# Mutating a nanobody against a Brucella AlpA family regulator

The target was an AlpA family phage regulatory protein from Brucella, possibly one domain of it. The site was a mostly helical surface with an adjoining loop, and the binder was a 115-residue nanobody.

Target sequence: MPLLRYIGRQLIDCRNGEVMSKSVNSIKSLISIREVCSITSFSRSTLWKKVKEGAFPKPISLSDDGIRKAFVSDEVQAWIDDRISLRDQKDAA

Starting nanobody: QVQLQESGGGLVQAGGSLRLSCAASGSISSLYQMTWYRQAPGKQREWVATMPSYGPPEYASSVEGRFTLSRDNAKNTVYLQMNSLKPEDTAVYYCNLYYNRENYWGQGTQVTVSS

In silico complex, binder last:
Amino acid sequence: MPLLRYIGRQLIDCRNGEVMSKSVNSIKSLISIREVCSITSFSRSTLWKKVKEGAFPKPISLSDDGIRKAFVSDEVQAWIDDRISLRDQKDAA
Amino acid sequence: QVQLQESGGGLVQAGGSLRLSCAASGSISSLYQMTWYRQAPGKQREWVATMPSYGPPEYASSVEGRFTLSRDNAKNTVYLQMNSLKPEDTAVYYCNLYYNRENYWGQGTQVTVSS
Repeated sequence: MPLLRYIGRQLIDCRNGEVMSKSVNSIKSLISIREVCSITSFSRSTLWKKVKEGAFPKPISLSDDGIRKAFVSDEVQAWIDDRISLRDQKDAA
Repeated sequence: QVQLQESGGGLVQAGGSLRLSCAASGSISSLYQMTWYRQAPGKQREWVATMPSYGPPEYASSVEGRFTLSRDNAKNTVYLQMNSLKPEDTAVYYCNLYYNRENYWGQGTQVTVSS
């Protein structure tokens, strides 16, 4: 059974059993604090400072007591894209 | 389909104030960056200020301290408060929305500052 997939919103034919689904965009990916620090090169203290200041996406609580937290990958990606765009605007002076 | 509407331009005396708005319509999240540019007659378009999706706004040195950005995520709107206006600020002001790695442009709004 041929299967199709999207990259972003584009349909992709997947021959290895991966299922194309229009609902793929409805499933959010979460990334751990450790992963965010690795991706951004922030220390944990720097990450939490930026979150507190509103300079970085807020995490989601994974537990009722709020101790376990994760970040939404789309939000982290948008933050990265914005930083690149802003650098490019300022360098183009 | 995302569309932008600038508003708030007009004629004002030097030292006066105007507030520009850039409103995005369509089904979008708040994960966007909105940038104001301006273009005076016979000059190249110049960067004015940027409201990123997260973090504080950034300003060109020529306007820092006089212009202030704010955003209203419920309305997907970014405001540019322009104070202490000078004749040199006379231009067509354009907003750009950067969303999902795509750029969307408004049609521009005229700001004229008389001495």

All structures and binding effects here were computed and would need experiments to confirm them. Numbering runs sequentially along each chain rather than by an antibody scheme.

The target's helical stretch, E75 to K90, presented acidic D81 and D82, aromatic W79 and polar Q89, and its loop ran from G54 to P57. Each design was built on and compared with the reference, the best design so far, which initially was the starting nanobody.

## Design 1: S53->R, Y54->T, G55->L

In the binder's CDR2, S53 hydrogen-bonded to target D82, Y54 rested against target F56, P57 and W79, and G55 paired its backbone with that of target G54. Per the modelling, replacing all three appeared to compromise binding. No reliable complex emerged, so the cause could not be traced to one mutation.

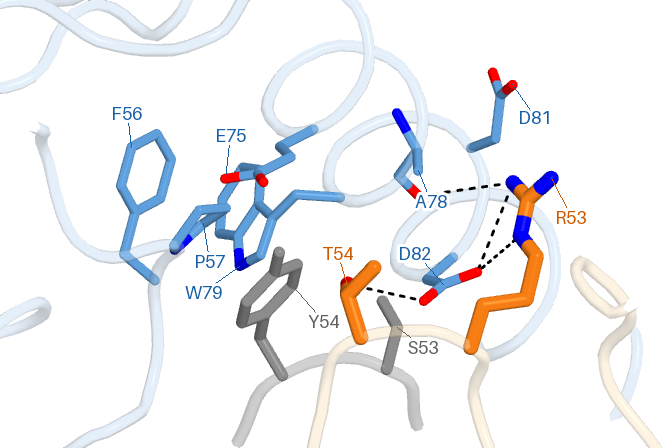
Y54->T and S53->R near target F56, P57, W79 and D82, with old side chains gray, new ones orange and target residues blue. In every panel, a dashed line is a polar contact in that particular model; some don't hold up in repeat predictions, and the text doesn't count them.

## Design 2: Q33->N, S53->Y

Binder Q33, in CDR1, touched target D82 and hydrogen-bonded to target S85, while binder S53 bonded to D82. The predicted takeaway was that binding deteriorated. The pose was uncertain, though the shorter asparagine may have lacked reach, or the tyrosine room.

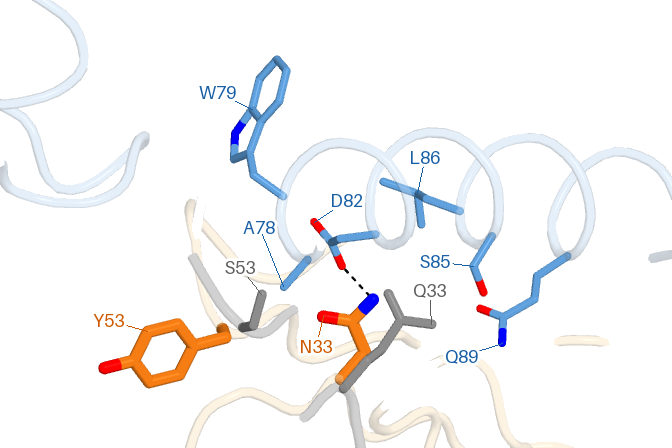
Q33->N and S53->Y near target A78, D82 and S85.

## Design 3: Q33->Y, Y98->I, R101->T

Binder Q33 met target D82 and S85. In CDR3, Y98 lay against target D81 and S85, and R101 formed a salt bridge with D81. Applied together, these mutations were predicted to be detrimental to binding. The binder could not be placed reliably; losing the charge pair was one plausible cost.

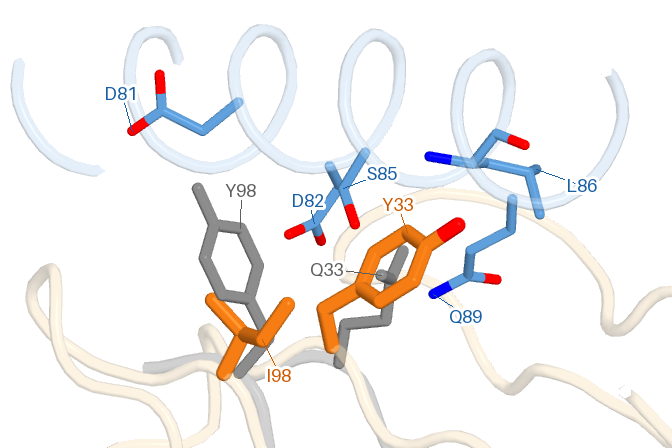
Q33->Y and Y98->I, overlaid on the earlier pose, near target D81, D82 and S85.

## Design 4: Q33->S, P52->N, E58->L

Binder Q33 contacted target D82 and S85. In CDR2, P52 grazed target D82 and R83, and E58 formed salt bridges with target R83 and K90. The prediction marked this set as affinity-reducing. No dependable pose was available, but leucine could not have preserved those salt bridges.

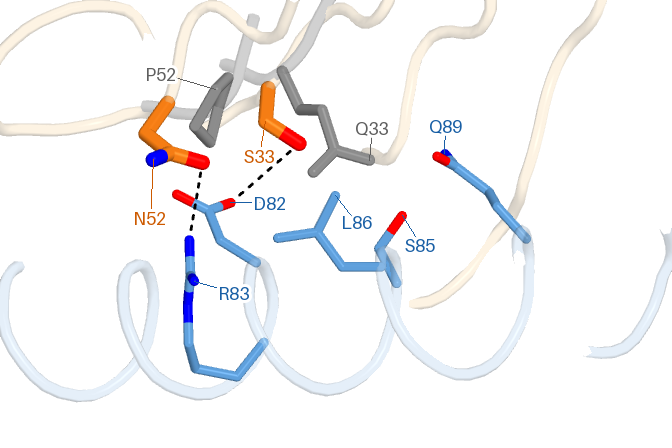
Q33->S and P52->N near target D82, R83 and S85.

## Design 5: S53->T

Binder S53 held target D82 through both backbone and side-chain hydrogen bonds. S53->T was expected to raise affinity greatly, and this design became the reference.

Threonine kept both bonds and added contact with target A78. Binder P52 settled against D82 and the backbone of binder Y54 bonded to it, although binder Q33, Y98 and R101 lost some packing. Threonine offers serine's hydroxyl plus a methyl group, which probably filled a little space and steadied the loop.

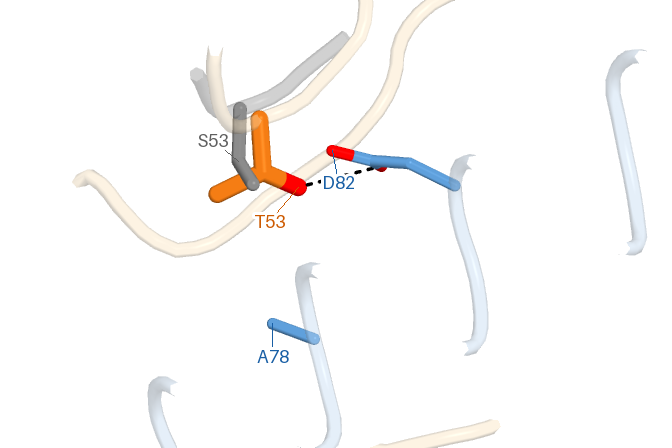
S53->T, with the two binders superimposed, near target A78 and D82.

## Design 6: Q33->R, T53->K, N103->H

Binder Q33 and T53 now both hydrogen-bonded to target D82, while N103 in CDR3 had no stable contact. Per the calculation, the three mutations appeared to compromise binding severely. No trustworthy pose resulted. Losing the threonine hydroxyl was a reasonable suspect, but was not tested alone.

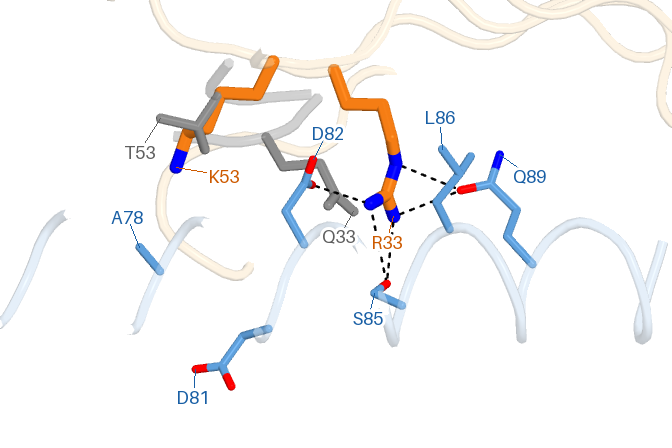
Q33->R and T53->K near target A78, D81 and D82.

## Design 7: T53->E, G55->D, E102->D

Binder T53 contacted target A78 and D82, binder G55 bonded to target G54, and E102 in CDR3 had no lasting partner. The takeaway was a sharp deterioration in predicted binding. The geometry was unresolved, but two new carboxylates near acidic target D82 may have been repelled.

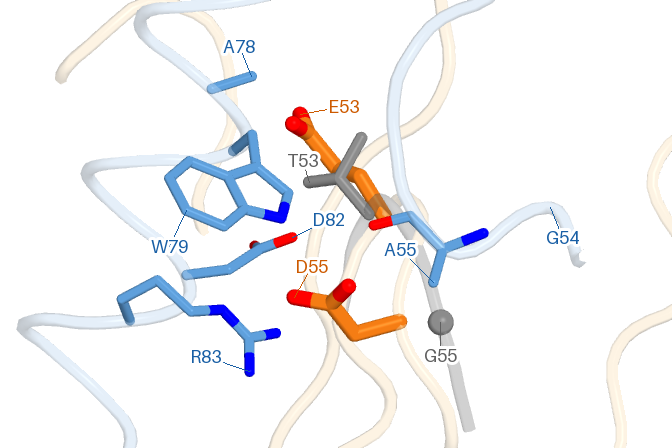
T53->E and G55->D, overlaid on the earlier pose, near target G54, A78 and D82.

## Design 8: P52->L, R101->G

Binder P52 leaned on target D82, and binder R101 touched target Q77 and paired with target D81. In this binder, the two mutations were predicted to be detrimental to binding.

L52 reached target D82 and L86, but G101 made no stable contact, and hydrogen bonds to target Q89 and G54 disappeared. These losses, including the salt bridge, may have outweighed the added packing.

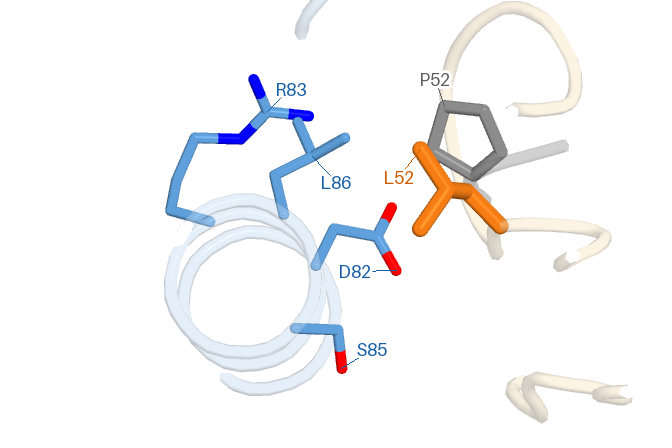
P52->L near target D82 and L86.

## Design 9: Y54->I, N103->L

Binder Y54 lay against target F56, P57, E75 and W79, while binder N103 had no regular contact. The computed annotation for the pair was affinity-reducing.

I54 kept the hydrophobic contacts and the backbone bond to target D82 but no longer reached E75, and L103 remained unengaged. The likelier cause was that isoleucine covered less surface than the aromatic ring.

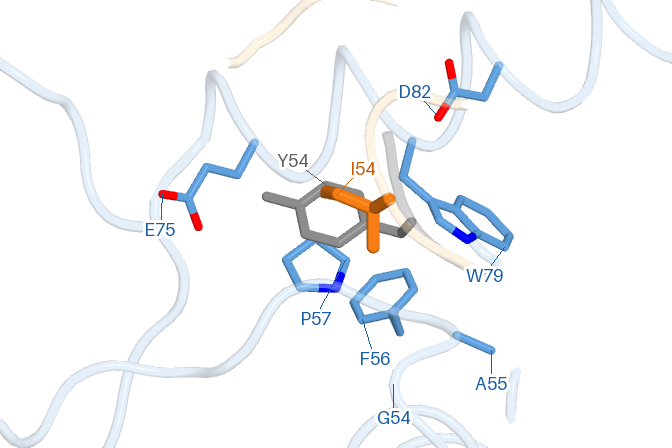
Y54->I near target F56, P57, E75 and W79.

## Design 10: P52->S

Binder P52 rested on target D82. P52->S was expected to lower affinity substantially.

Serine kept that contact and even added a hydrogen bond to target R83, while binder T53 lost target A78. The contacts did not readily explain so large a drop. A small, flexible residue may have supported CDR2 less well than a nonpolar one.

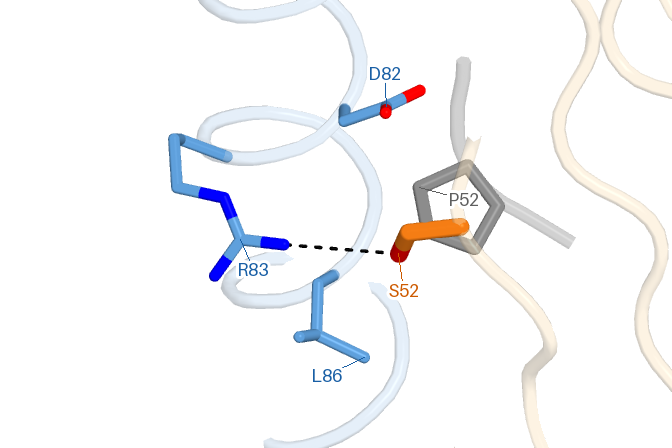
P52->S near target D82, R83 and L86.

## Design 11: Y54->P

Binder Y54 covered the target patch around F56 and W79, and its backbone bonded to target D82. Per the modelling, proline appeared to compromise binding badly. No credible pose was found. Proline lacks both an aromatic ring and a backbone NH, so it probably disrupted both interactions.

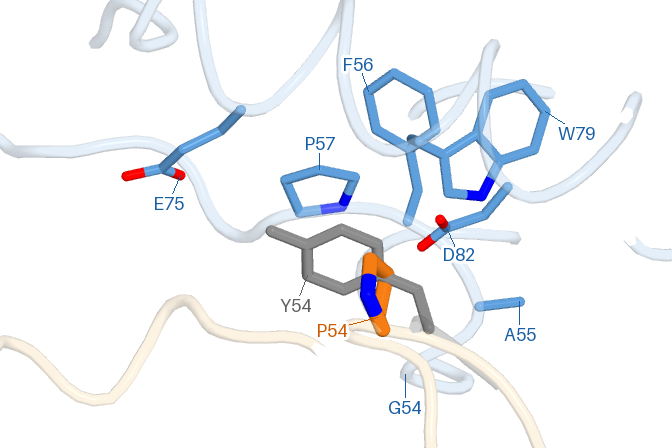
Y54->P near target F56, P57, W79 and D82.

## Design 12: L31->D, Q33->R, P52->L

Binder L31, in CDR1, touched target E75, while binder Q33 and P52 met target D82. The predicted takeaway was that binding improved, and all three mutations entered the reference.

The pose shifted. R33 formed a salt bridge with target D82, touched target S85 and bonded to the backbone of target D81, while L52 stayed against D82. The new charge pair plausibly outweighed placing D31 near like-charged E75 and losing several contacts, including the bond from binder T35 to target Q89. No single mutation could be credited.

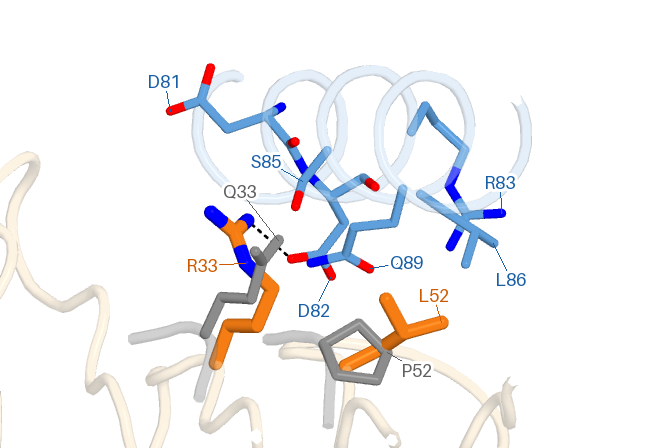
Q33->R and P52->L near target D81, D82 and S85.

## Design 13: R33->L

Binder R33 engaged target D81, D82 and S85. Applied alone, R33->L was predicted to be highly detrimental to binding.

Leucine only brushed D82 and S85, the pose moved, and binder W47 and T50 lost their hydrogen bonds to target Q89. This suggested that arginine's reach and charge helped position the binder on the acidic helix.

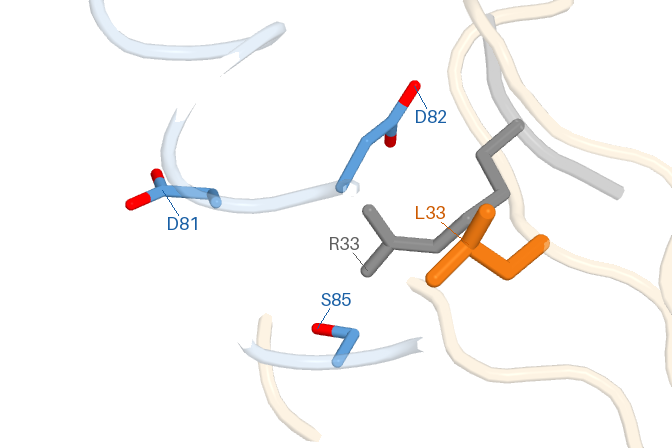
R33->L near target D81, D82 and S85.

## Design 14: T35->S, Y98->N

Binder T35, in CDR1, now scarcely reached target Q89, while binder Y98 touched and hydrogen-bonded to target D81. The prediction marked the pair as affinity-enhancing, and both were carried into the reference.

S35 bonded to Q89, whereas N98 made no stable contact. Binder R101 regained its salt bridge with D81, and binder R33 lost its bond to that residue's backbone. Serine may have fitted Q89 more easily, and removing the tyrosine may have made room for R101, but the two effects were not separated.

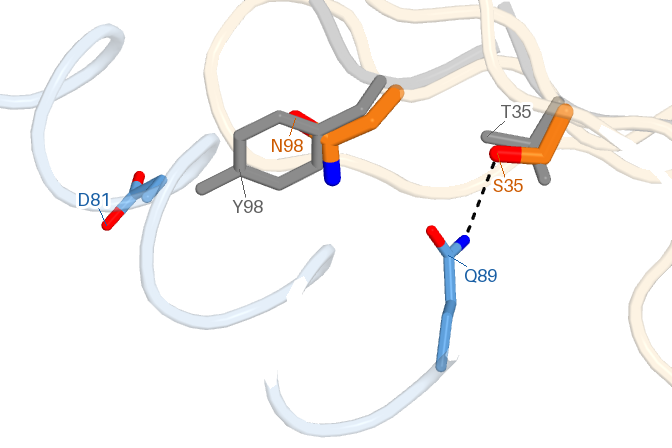
Y98->N and T35->S near target D81 and Q89.

## Design 15: T53->K, Y54->H

Binder T53 and Y54 both hydrogen-bonded to target D82, and Y54 covered target A55, F56, P57, E75 and W79. Changing both was expected to lower affinity steeply.

K53 still touched D82, and H54 kept most of the ring contacts, but neither bonded to D82. A positive charge was apparently no substitute for well-placed hydrogen bonds.

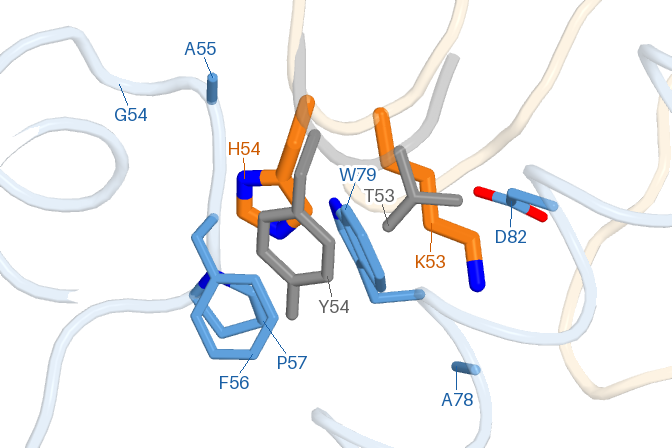
Y54->H and T53->K near target F56, W79 and D82.

## Design 16: G55->P

Binder G55 shared a backbone hydrogen bond with target G54. Per the calculation, G55->P appeared to compromise binding heavily.

Proline touched G54 without bonding to it, and binder Y37 lost its bond to target Q89. Proline's missing NH and restricted backbone probably prevented the two loops from pairing.

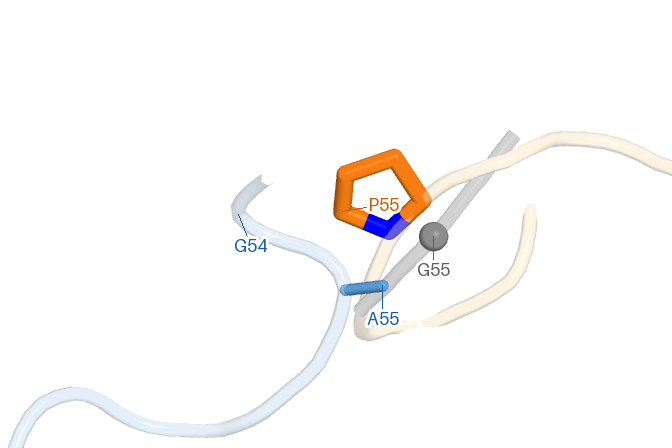
G55->P near target G54 and A55.

## Design 17: Y54->A

Binder Y54 spanned target A55, F56, P57, E75 and W79. The takeaway for alanine was that modelled binding deteriorated greatly.

A54 reached only F56, and its backbone bond to target D82 was gone. This single mutation suggested that the large ring both covered the hydrophobic patch and held the backbone in place.

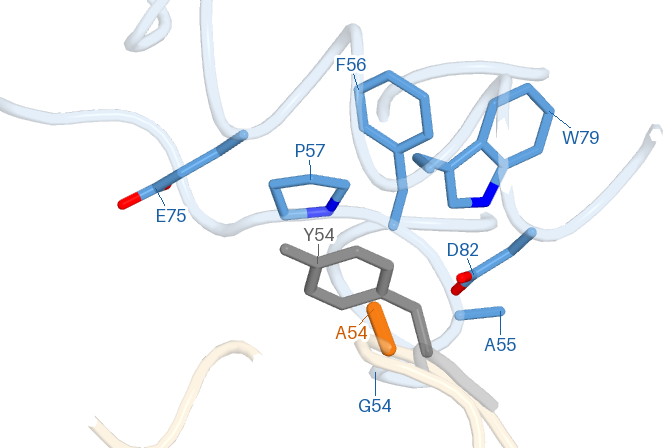
Y54->A near target F56, P57, E75 and W79.

## Design 18: R33->S, S35->M, R101->Q

Binder R33 and R101 formed salt bridges with target D82 and D81, respectively, and binder S35 bonded to target Q89. Applied to the reference, these mutations were predicted to be strongly detrimental to binding.

S33 and Q101 made only glancing contacts, and M35 touched Q89 without a hydrogen bond. Removing both positive charges opposite the acidic pair likely accounted for much of the loss.

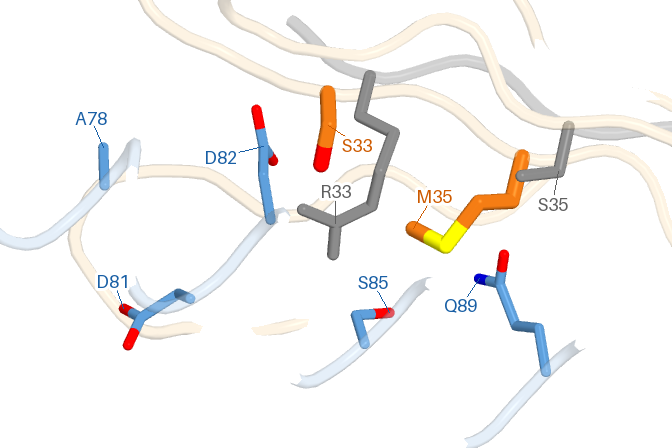
R33->S and S35->M near target D81, D82 and Q89.

## Design 19: S35->T, L52->H, Y54->L

Binder S35 bonded to target Q89, binder L52 leaned on target D82, and binder Y54 covered the hydrophobic patch. The computed annotation was strongly affinity-reducing.

The pose shifted, leaving T35 and H52 in marginal contact. L54 kept target A55, F56 and P57 but lost target E75, W79 and the bond to D82. Several weakened anchors probably contributed together.

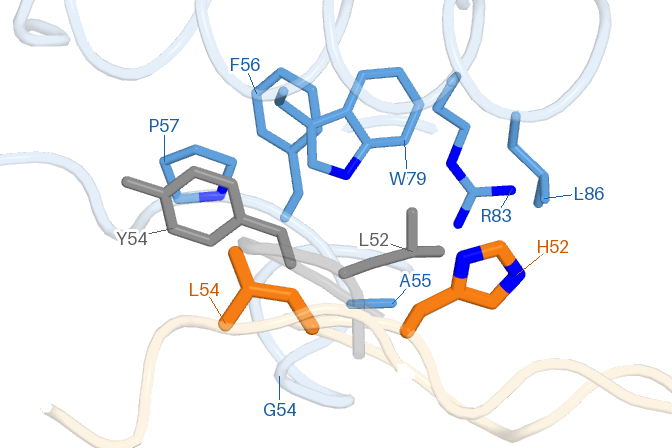
Y54->L and L52->H near target F56, P57, W79 and R83.

## The final design: L31->D, Q33->R, T35->S, P52->L, S53->T, Y98->N

Design 14 was the best overall and was predicted to bind far better than the starting nanobody. It combined its own mutations with those of designs 5 and 12.

Final sequence: QVQLQESGGGLVQAGGSLRLSCAASGSISSDYRMSWYRQAPGKQREWVATMLTYGPPEYASSVEGRFTLSRDNAKNTVYLQMNSLKPEDTAVYYCNLNYNRENYWGQGTQVTVSS

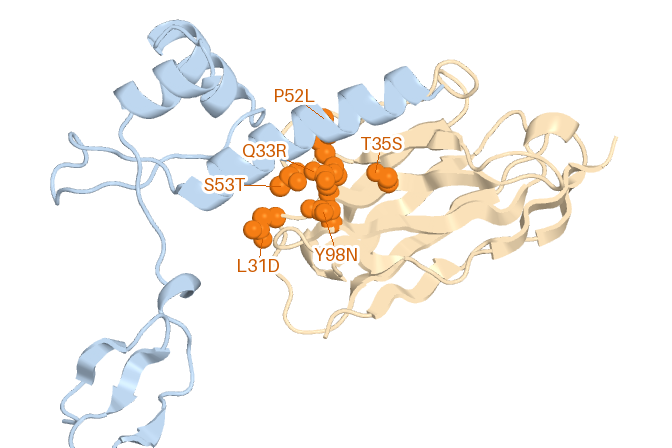
The final complex, with the target pale blue, the binder pale orange and side chains that differ from the start as orange spheres.

## What this target wants from a binder

The predictions favored a closely fitted CDR2. That meant threonine at binder position 53 to hydrogen-bond to target D82, tyrosine at 54 to cover target F56, P57 and W79, and glycine at 55 to pair with the target loop. Position 52 accommodated nonpolar proline or leucine.

Along the helix, they favored arginines at binder positions 33 and 101 opposite target D82 and D81, and a small hydroxyl side chain at 35 for target Q89. Binder T50 and framework residues Y37 and W47 also bonded to Q89, and binder E58 paired with target K90. Binder D31 and N98 were retained without evidence that either helped alone.

The predictions disfavored serine at binder position 52, proline at 54 or 55, shrinking Y54, and leucine in place of R33. Designs with bulky or charged residues at 53, or without R101, also fared worse, although those changes always came with other mutations.